Reading the interface of a JetD minibinder

The starting design is a 67-residue minibinder that lays its first strand alongside a strand of its target, a Wadjet protein JetD C-terminal domain-containing protein from Gammaproteobacteria. All structures and changes in binding here come from computation, and none is measured.

Target: MGQRERTAVKRRIGSGTQPYRCAVHYWGDIDTHDVAILDQLRAHLPDAESFLMDRETLMAHPSQWVTEPQPVRRDLPRLTREEQALYDDLRDNRIRPCLRLEQERIGFGWIERALDRLLLGRCA

Starting design: QEYTIIIFPKKKGGEFLENEEGGSYIFVAFIYDKKKKEFKTKEIEFKNQDDYLSLIEEFVKLFLKLA

A model of the two together, with the target as the first chain:
């Protein structure tokens, strides 16, 4: 049973049939567990996006990298191409074994700029 | 009416933090109302990691109704 695909067409165009709008973003650690949570969230909210769970954020903070104790190894079917590439690297230890960047270790300036883009529309 | 919502778990060191009373965990929803230019924070309490996604879905539905 996929992502409610039997009724997914109606859900995918729900904004066209509803007066309200709600842009949902999930912000977890950059690790296999929180990418798995993002995947599961998308089973319920197909348009949910990740926030600060991207390769650029990970690679900007190498001094803050830590180890995830029991990584998830299953396939995750509801990721974007970029999220899938990152998850594969985390799962398959292509960067570092059991790599994790905890959300609390992301630099404040990095978070502030991302929030400005997300909430205020753009930096410029 | 437009809302931007960022949902994140209360965690430290990769682990969900229990509330002060114990026995439950919290997701935080940061909710920005773009029309009013106001934000608020709400907490979504759950006891079982397997159930929290349904709670988040119901929470989002409630905000969609408020719009």

Binder Y3, I5 and I7 form backbone hydrogen bonds with target R21, A23, H25 and W27. In the loop that follows, binder K11 makes salt bridges with target D29 and D34, while Y52 and L64 of the binder's helix meet target I37 and Y20. Every substitution is in the binder, and each variant is built on and compared with the running best, initially the starting design.

1. In which direction does I6E+P9G push binding? Prediction: sharply downward. Binder I6 lies against target W27, F51 and L118, and binder P9 against target Y26, but the variant cannot be placed with confidence. A charge in that hydrophobic patch is probably costly, as may be trading rigid proline for flexible glycine. Their effects cannot be separated.

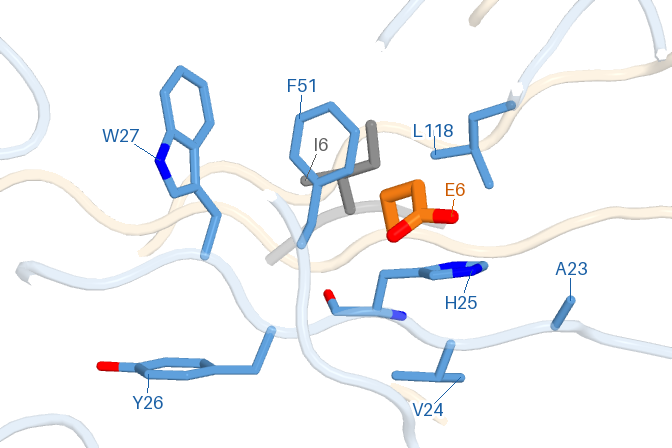
I6E near target W27, F51 and L118, with the variant overlaid on the earlier pose, the old side chain gray, the new one orange and target residues blue. In every panel, a dashed line is a polar contact in that particular model; only those that persist from model to model count as bonds in the text.

2. Should E57L+L64M go into the affinity-maturation round? Prediction: no; it seems to undermine binding badly. On the helix, binder L57 reaches target L41 and H44, where glutamate had no stable partner, and position 64 moves from target Y20 to L45. The binder resettles, gaining a contact between its F8 and target Q103 but losing its G13 hydrogen bond to target E104 and its F27 contact with target Y26. The new hydrophobic contacts apparently fail to compensate.

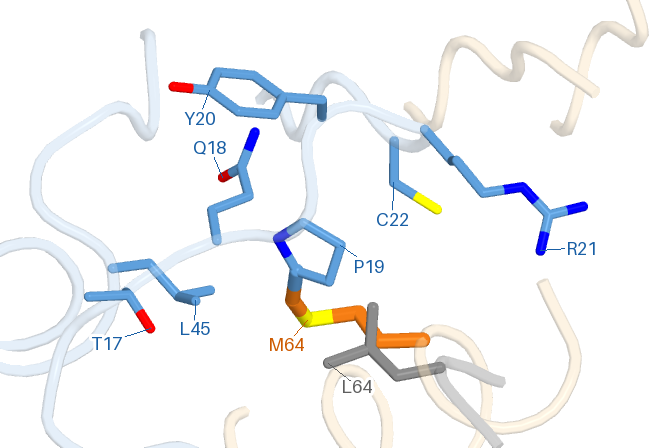
L64M with target Y20, C22 and L45.

3. Up, down or flat: how does L64Y affect binding? Prediction: roughly flat. The binder's leucine rests against target Y20, whereas tyrosine only grazes target R12. That leucine contact therefore seems dispensable here. The starting design remains the running best.

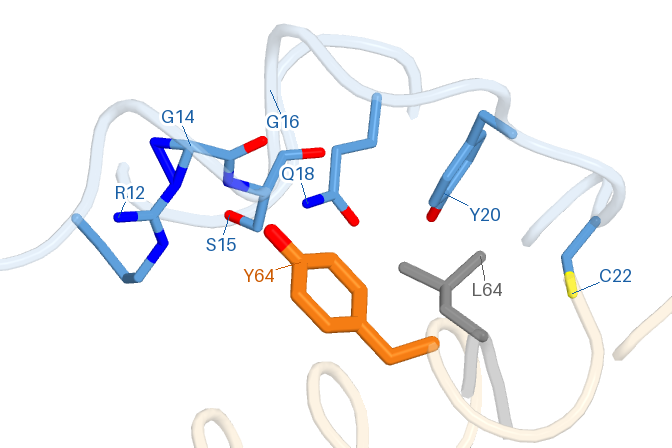
L64Y with target R12, Q18 and Y20.

4. Is the G14W variant's binding stronger or weaker? Prediction: weaker. Binder G14 skims target D29, R100 and E102, while tryptophan finds no lasting partner. The binder moves, bringing its P9 against target G28 and breaking its G13 hydrogen bond to target E104. Glycine permits backbone angles that other residues resist, which this loop may need.

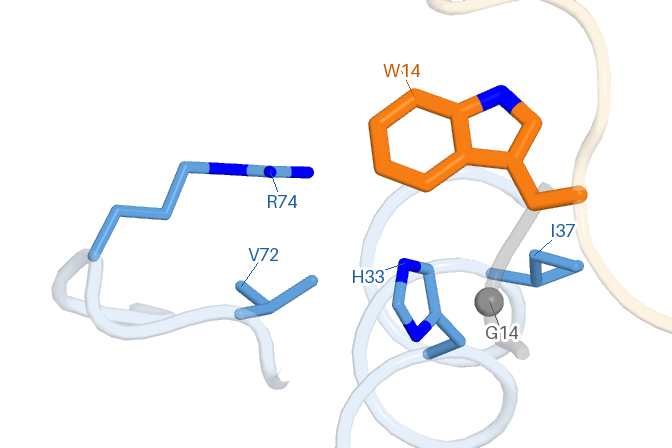
G14W with target H33, I37, V72 and R74, the old binder overlaid on the new pose.

5. Is the P9R+F30L variant expected to bind more strongly? Prediction: no, it appears to bind more weakly. Binder R9 exchanges proline's contact with target Y26 for salt bridges with target D29 and D34, and L30 loses phenylalanine's faint touch on target L119. In the altered pose, binder K11 lets go of target D34 and binder G13 of target E104. The arginine may simply compete with the lysine for the same acids, though F30L could contribute too.

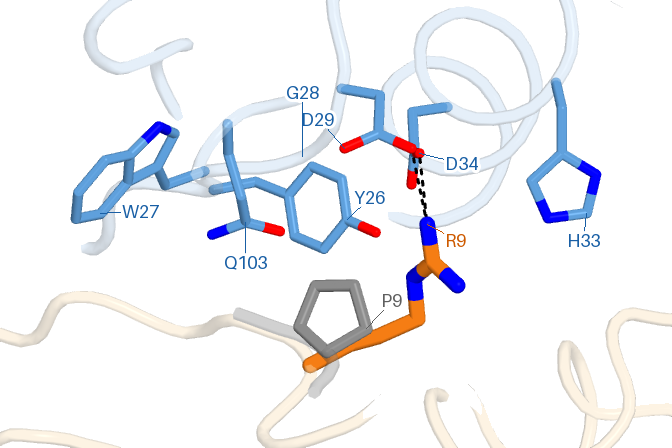
P9R with target Y26, D29 and D34.

6. Is binding impaired by K12Y? Prediction: yes, impaired. Binder K12 only brushes target E104, and tyrosine holds no contact. The binder shifts, and its G13 again loses the hydrogen bond to target E104. Even a loosely placed positive charge may help beside an acidic residue.

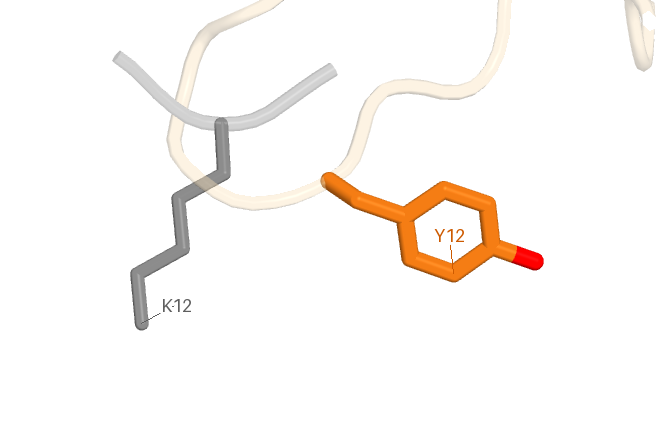
K12Y, with the old binder overlaid on the new pose and no target residue near enough to draw.

7. Which way does K11S push binding? Prediction: steeply downward. Serine is short and neutral, and both of the lysine's salt bridges, to target D29 and D34, disappear. The binder also changes position, parting its P9 from target Y26 and its G13 from target E104. This single substitution suggests that the lysine anchors the loop.

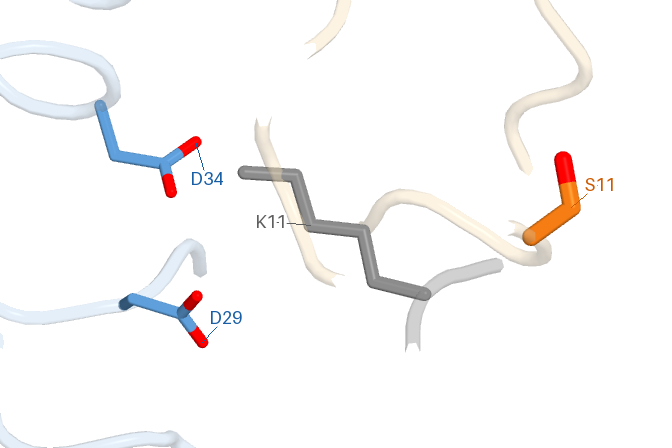
K11S with target D29 and D34.

8. Does F8V+L64M belong in the affinity-maturation round? Prediction: no; it seems to undermine binding. Binder V8 still meets target W27, but M64 loses leucine's contact with target Y20 and the pose changes. Valine offers tryptophan less surface than phenylalanine does, a plausible cost, although neither substitution is tested alone.

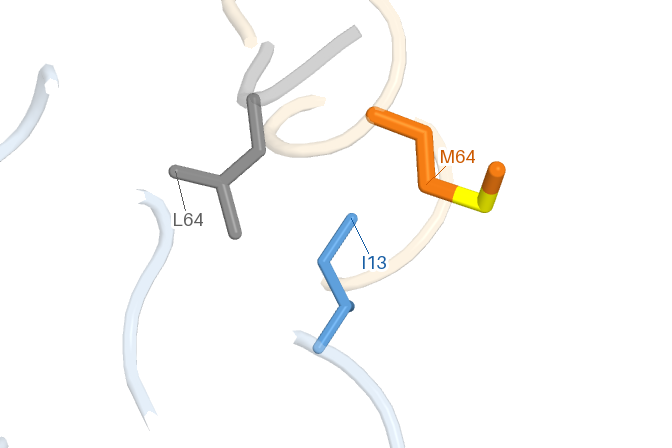
L64M near target I13, with the old binder overlaid on the new pose.

9. Does I7V+K11N send binding up, down or nowhere? Prediction: far down. Binder V7 keeps the backbone bonds to target H25 and W27, while its side chain switches from target V24 to Y26. Binder N11 loses both salt bridges, and the repositioned binder drops its hydrogen bond to target E104. The resemblance to K11S points to the missing charge, without clearing I7V.

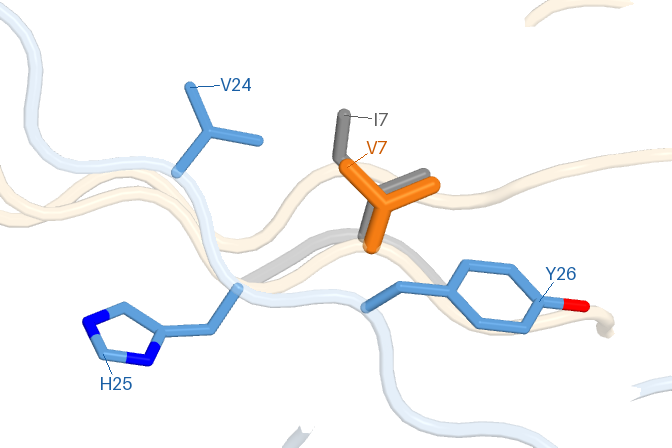
I7V with target V24, H25 and Y26.

10. Stronger or weaker: which word fits the Q1P+I5L variant's binding? Prediction: stronger. Binder Q1 hardly reaches target R21, whereas proline settles against target C22 and A23. Binder L5 retains the backbone bonds to target A23 and H25 and the contact with target C22, but not V24. Proline's compact ring may seat the start of the strand better, though credit belongs to the pair. This variant becomes the running best.

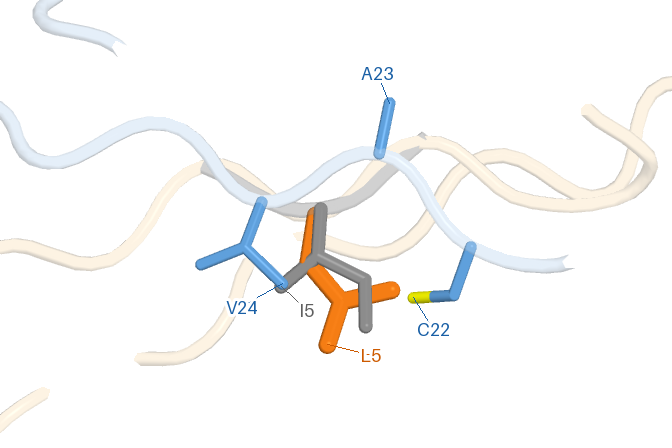
I5L with target C22, A23 and V24.

11. Is the K65R variant expected to hold the target more tightly? Prediction: yes, it appears to bind more strongly. Neither lysine nor arginine at this helix position has a stable target partner. Elsewhere, binder L5 gains a contact with target V24, so the effect may be indirect; the contacts do not explain how. K65R joins Q1P+I5L in the running best.

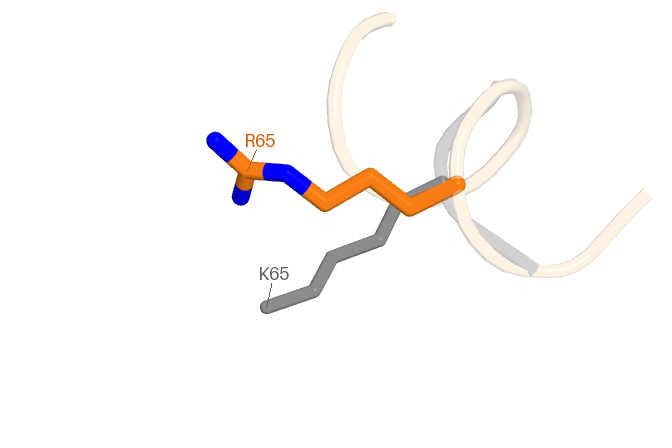
K65R, with no target residue close enough to show.

12. Does P1Y+E57N impair binding? Prediction: yes, severely. Binder Y1 keeps proline's contacts with target C22 and A23 and adds R21. In the running best, binder E57 now hydrogen-bonds to target H44 and lies against H44 and L45. The shorter, neutral asparagine does neither, and binder L5 also leaves target V24. Losing the glutamate's reach is a plausible cause, but P1Y may share the blame.

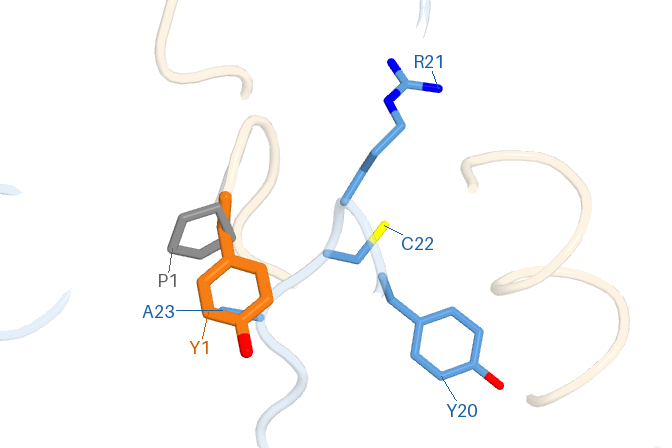
P1Y with target R21, C22 and A23.

13. In which direction does T4W+L53T move binding? Prediction: strongly downward. Binder W4 adds target A23 to threonine's contacts with L118 and L119. Binder T53 hydrogen-bonds to target H44 but gives up leucine's contacts with target Q40 and L41. As the binder reorients, its Y52 gains target Q40, but its E57 loses the hydrogen bond to target H44, and its V60 and L64 leave target V24 and C22. Added bulk on the strand or lost hydrophobic surface on the helix could unseat it.

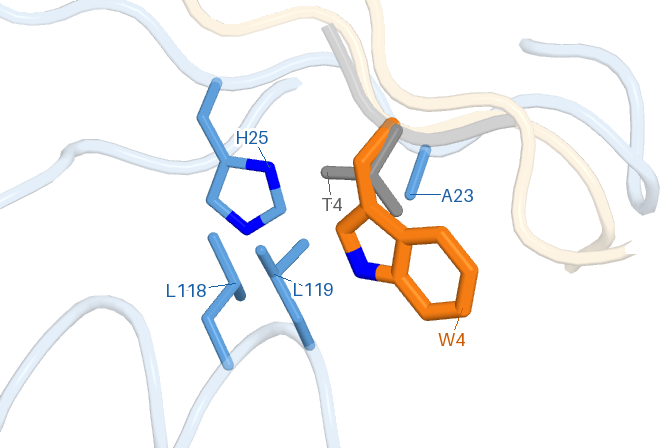
T4W with target A23, H25, L118 and L119.

14. Should Y3I+G13K advance to affinity maturation? Prediction: no; it seems to undermine binding greatly. Binder I3 preserves the backbone bonds to target R21 and A23 but loses tyrosine's contact with target C22. By now binder G13 only skims target R100, E102 and E104, and lysine engages none of them. Binder K11 also loses target D34, and binder E57 loses target H44. Either a smaller strand residue or a disturbed loop could be responsible.

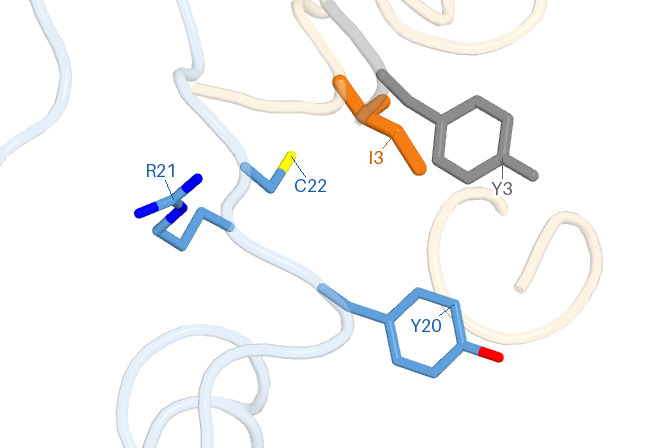
Y3I with target Y20, R21 and C22.

15. Up, down or flat: what does F8H do to binding? Prediction: down, by a wide margin. Like phenylalanine in the running best, histidine contacts target W27 and Q103, and it even adds a hydrogen bond to Q103. The contacts alone do not explain the drop. Perhaps burying a polar ring costs more than that bond repays.

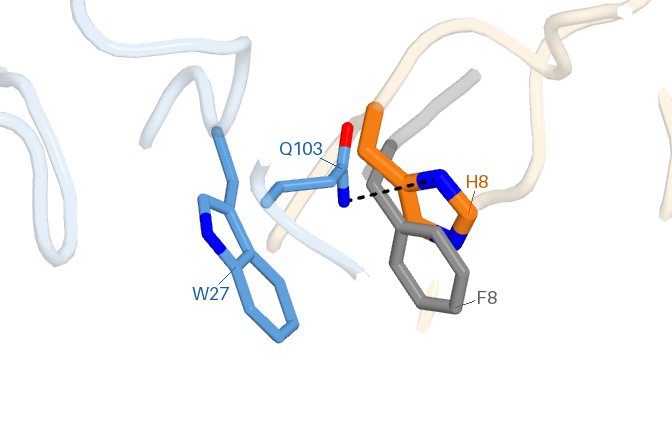
F8H with target W27 and Q103.

16. Does F8W make binding stronger or weaker? Prediction: much weaker. Tryptophan also meets target W27 and Q103, but the binder is displaced, its L5, F39 and L53 separating from target V24, L119 and L41 respectively. Together with the valine and histidine variants, this suggests a site that prefers a nonpolar ring of phenylalanine's size.

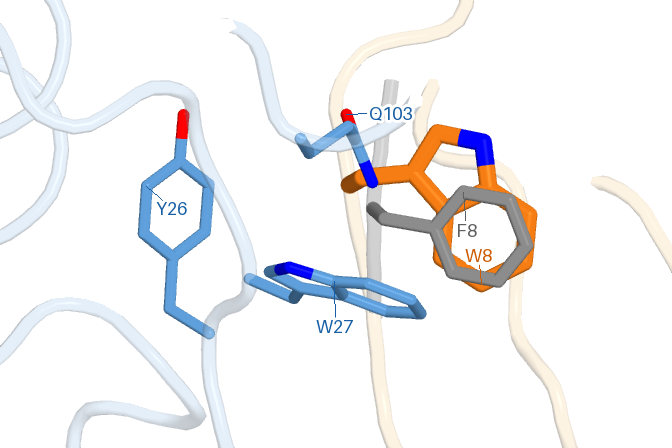
F8W with target Y26, W27 and Q103.

17. Is the G13Y variant expected to bind more strongly? Prediction: no, it appears to bind far more weakly. Tyrosine loses glycine's light touch on target R100, E102 and E104. Binder E15 gains a salt bridge with target R100 but also nears the like-charged target E102, while binder K11 loses target D34 and binder L5 loses target V24. The D34 bridge also breaks in the G13K variant, so a large side chain here probably distorts the loop.

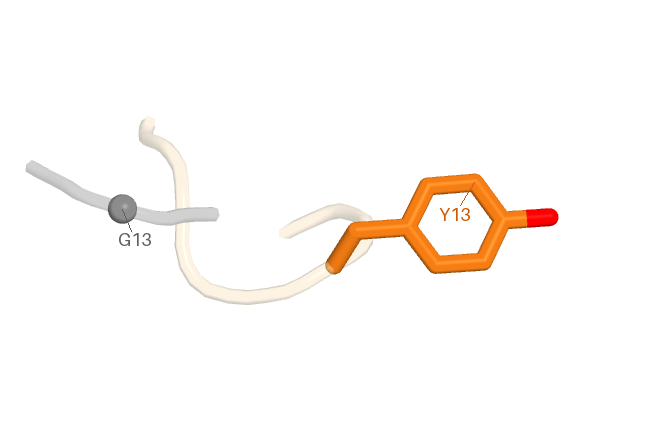
G13Y, with the old binder overlaid on the new pose and no target residue within drawing range.

18. Is binding impaired by I7L+Y52M? Prediction: yes, heavily. Binder L7 keeps the backbone bonds to target H25 and W27 and adds a contact with V24, while binder M52 meets target I37 as tyrosine does. Yet the binder moves, its K11 losing target D34 and its I56 losing target L41. These conservative substitutions may change the fit enough to disturb other contacts, but neither is isolated.

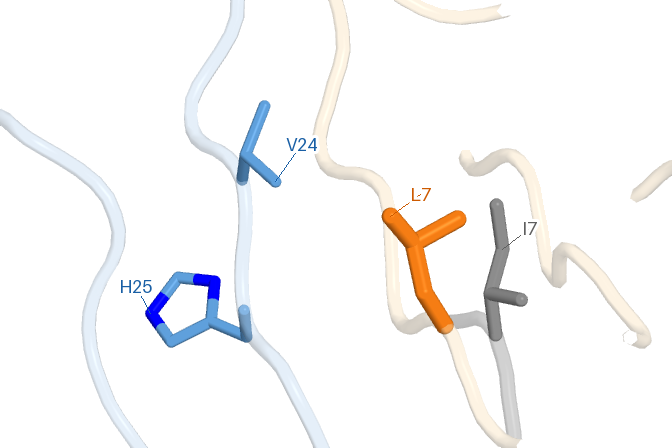
I7L with target V24 and H25.

19. Which way does L5P move binding? Prediction: sharply downward. Binder L5 lies against target C22 and V24 and forms backbone bonds with target A23 and H25. With proline, no reliable binding arrangement emerges. Proline has no backbone NH to donate and fits poorly within a strand, so it probably breaks the pairing.

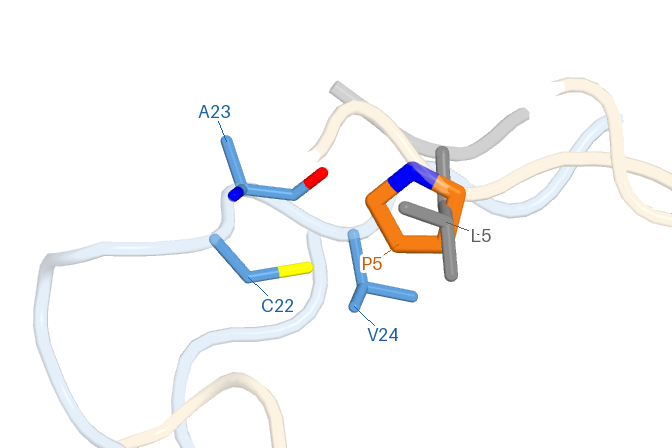
L5P near target C22, A23 and V24, with the variant overlaid on the earlier pose.

The best design overall carries Q1P+I5L+K65R. It is predicted to bind far better than the starting design, and its modelled interface is confident.

Final design: PEYTLIIFPKKKGGEFLENEEGGSYIFVAFIYDKKKKEFKTKEIEFKNQDDYLSLIEEFVKLFLRLA

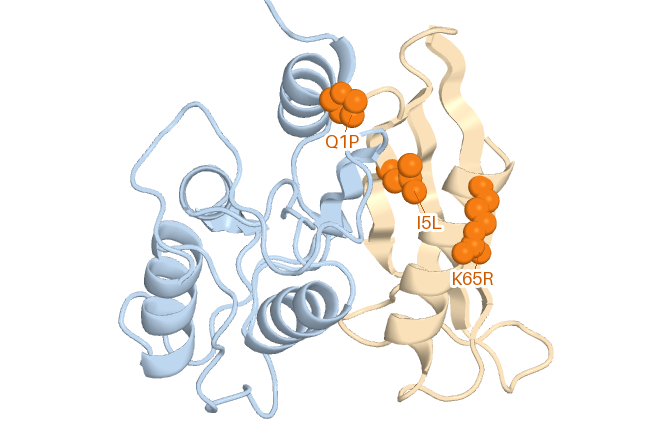
The whole final complex, with the target pale blue, the binder pale orange and side chains that differ from the start as orange spheres.

The predictions favor a binder whose first strand pairs with target R21 through W27. Along that strand they favor phenylalanine at position 8 beside target W27 and Q103. With less certainty, because the evidence comes from paired substitutions, they favor proline at 1 and leucine at 5 by target C22, and hydrophobic isoleucine at 6 against target W27, F51 and L118.

In the binder's loop, they favor lysine at 11 to bridge target D29 and D34, lysine at 12, and glycine at 13 and 14. On its helix, L53 and E57 by target H44 seem worth keeping, though neither is changed alone. Arginine is favored at 65 despite making no direct contact, and position 64 tolerated tyrosine in the starting design.

The predictions argue against proline in the middle of the paired strand, charge at binder position 6, a neutral residue at 11, bulk at 13 or 14, and a larger or more polar ring at 8. On this target, an added contact often fails to improve predicted binding, particularly when existing contacts are lost with it.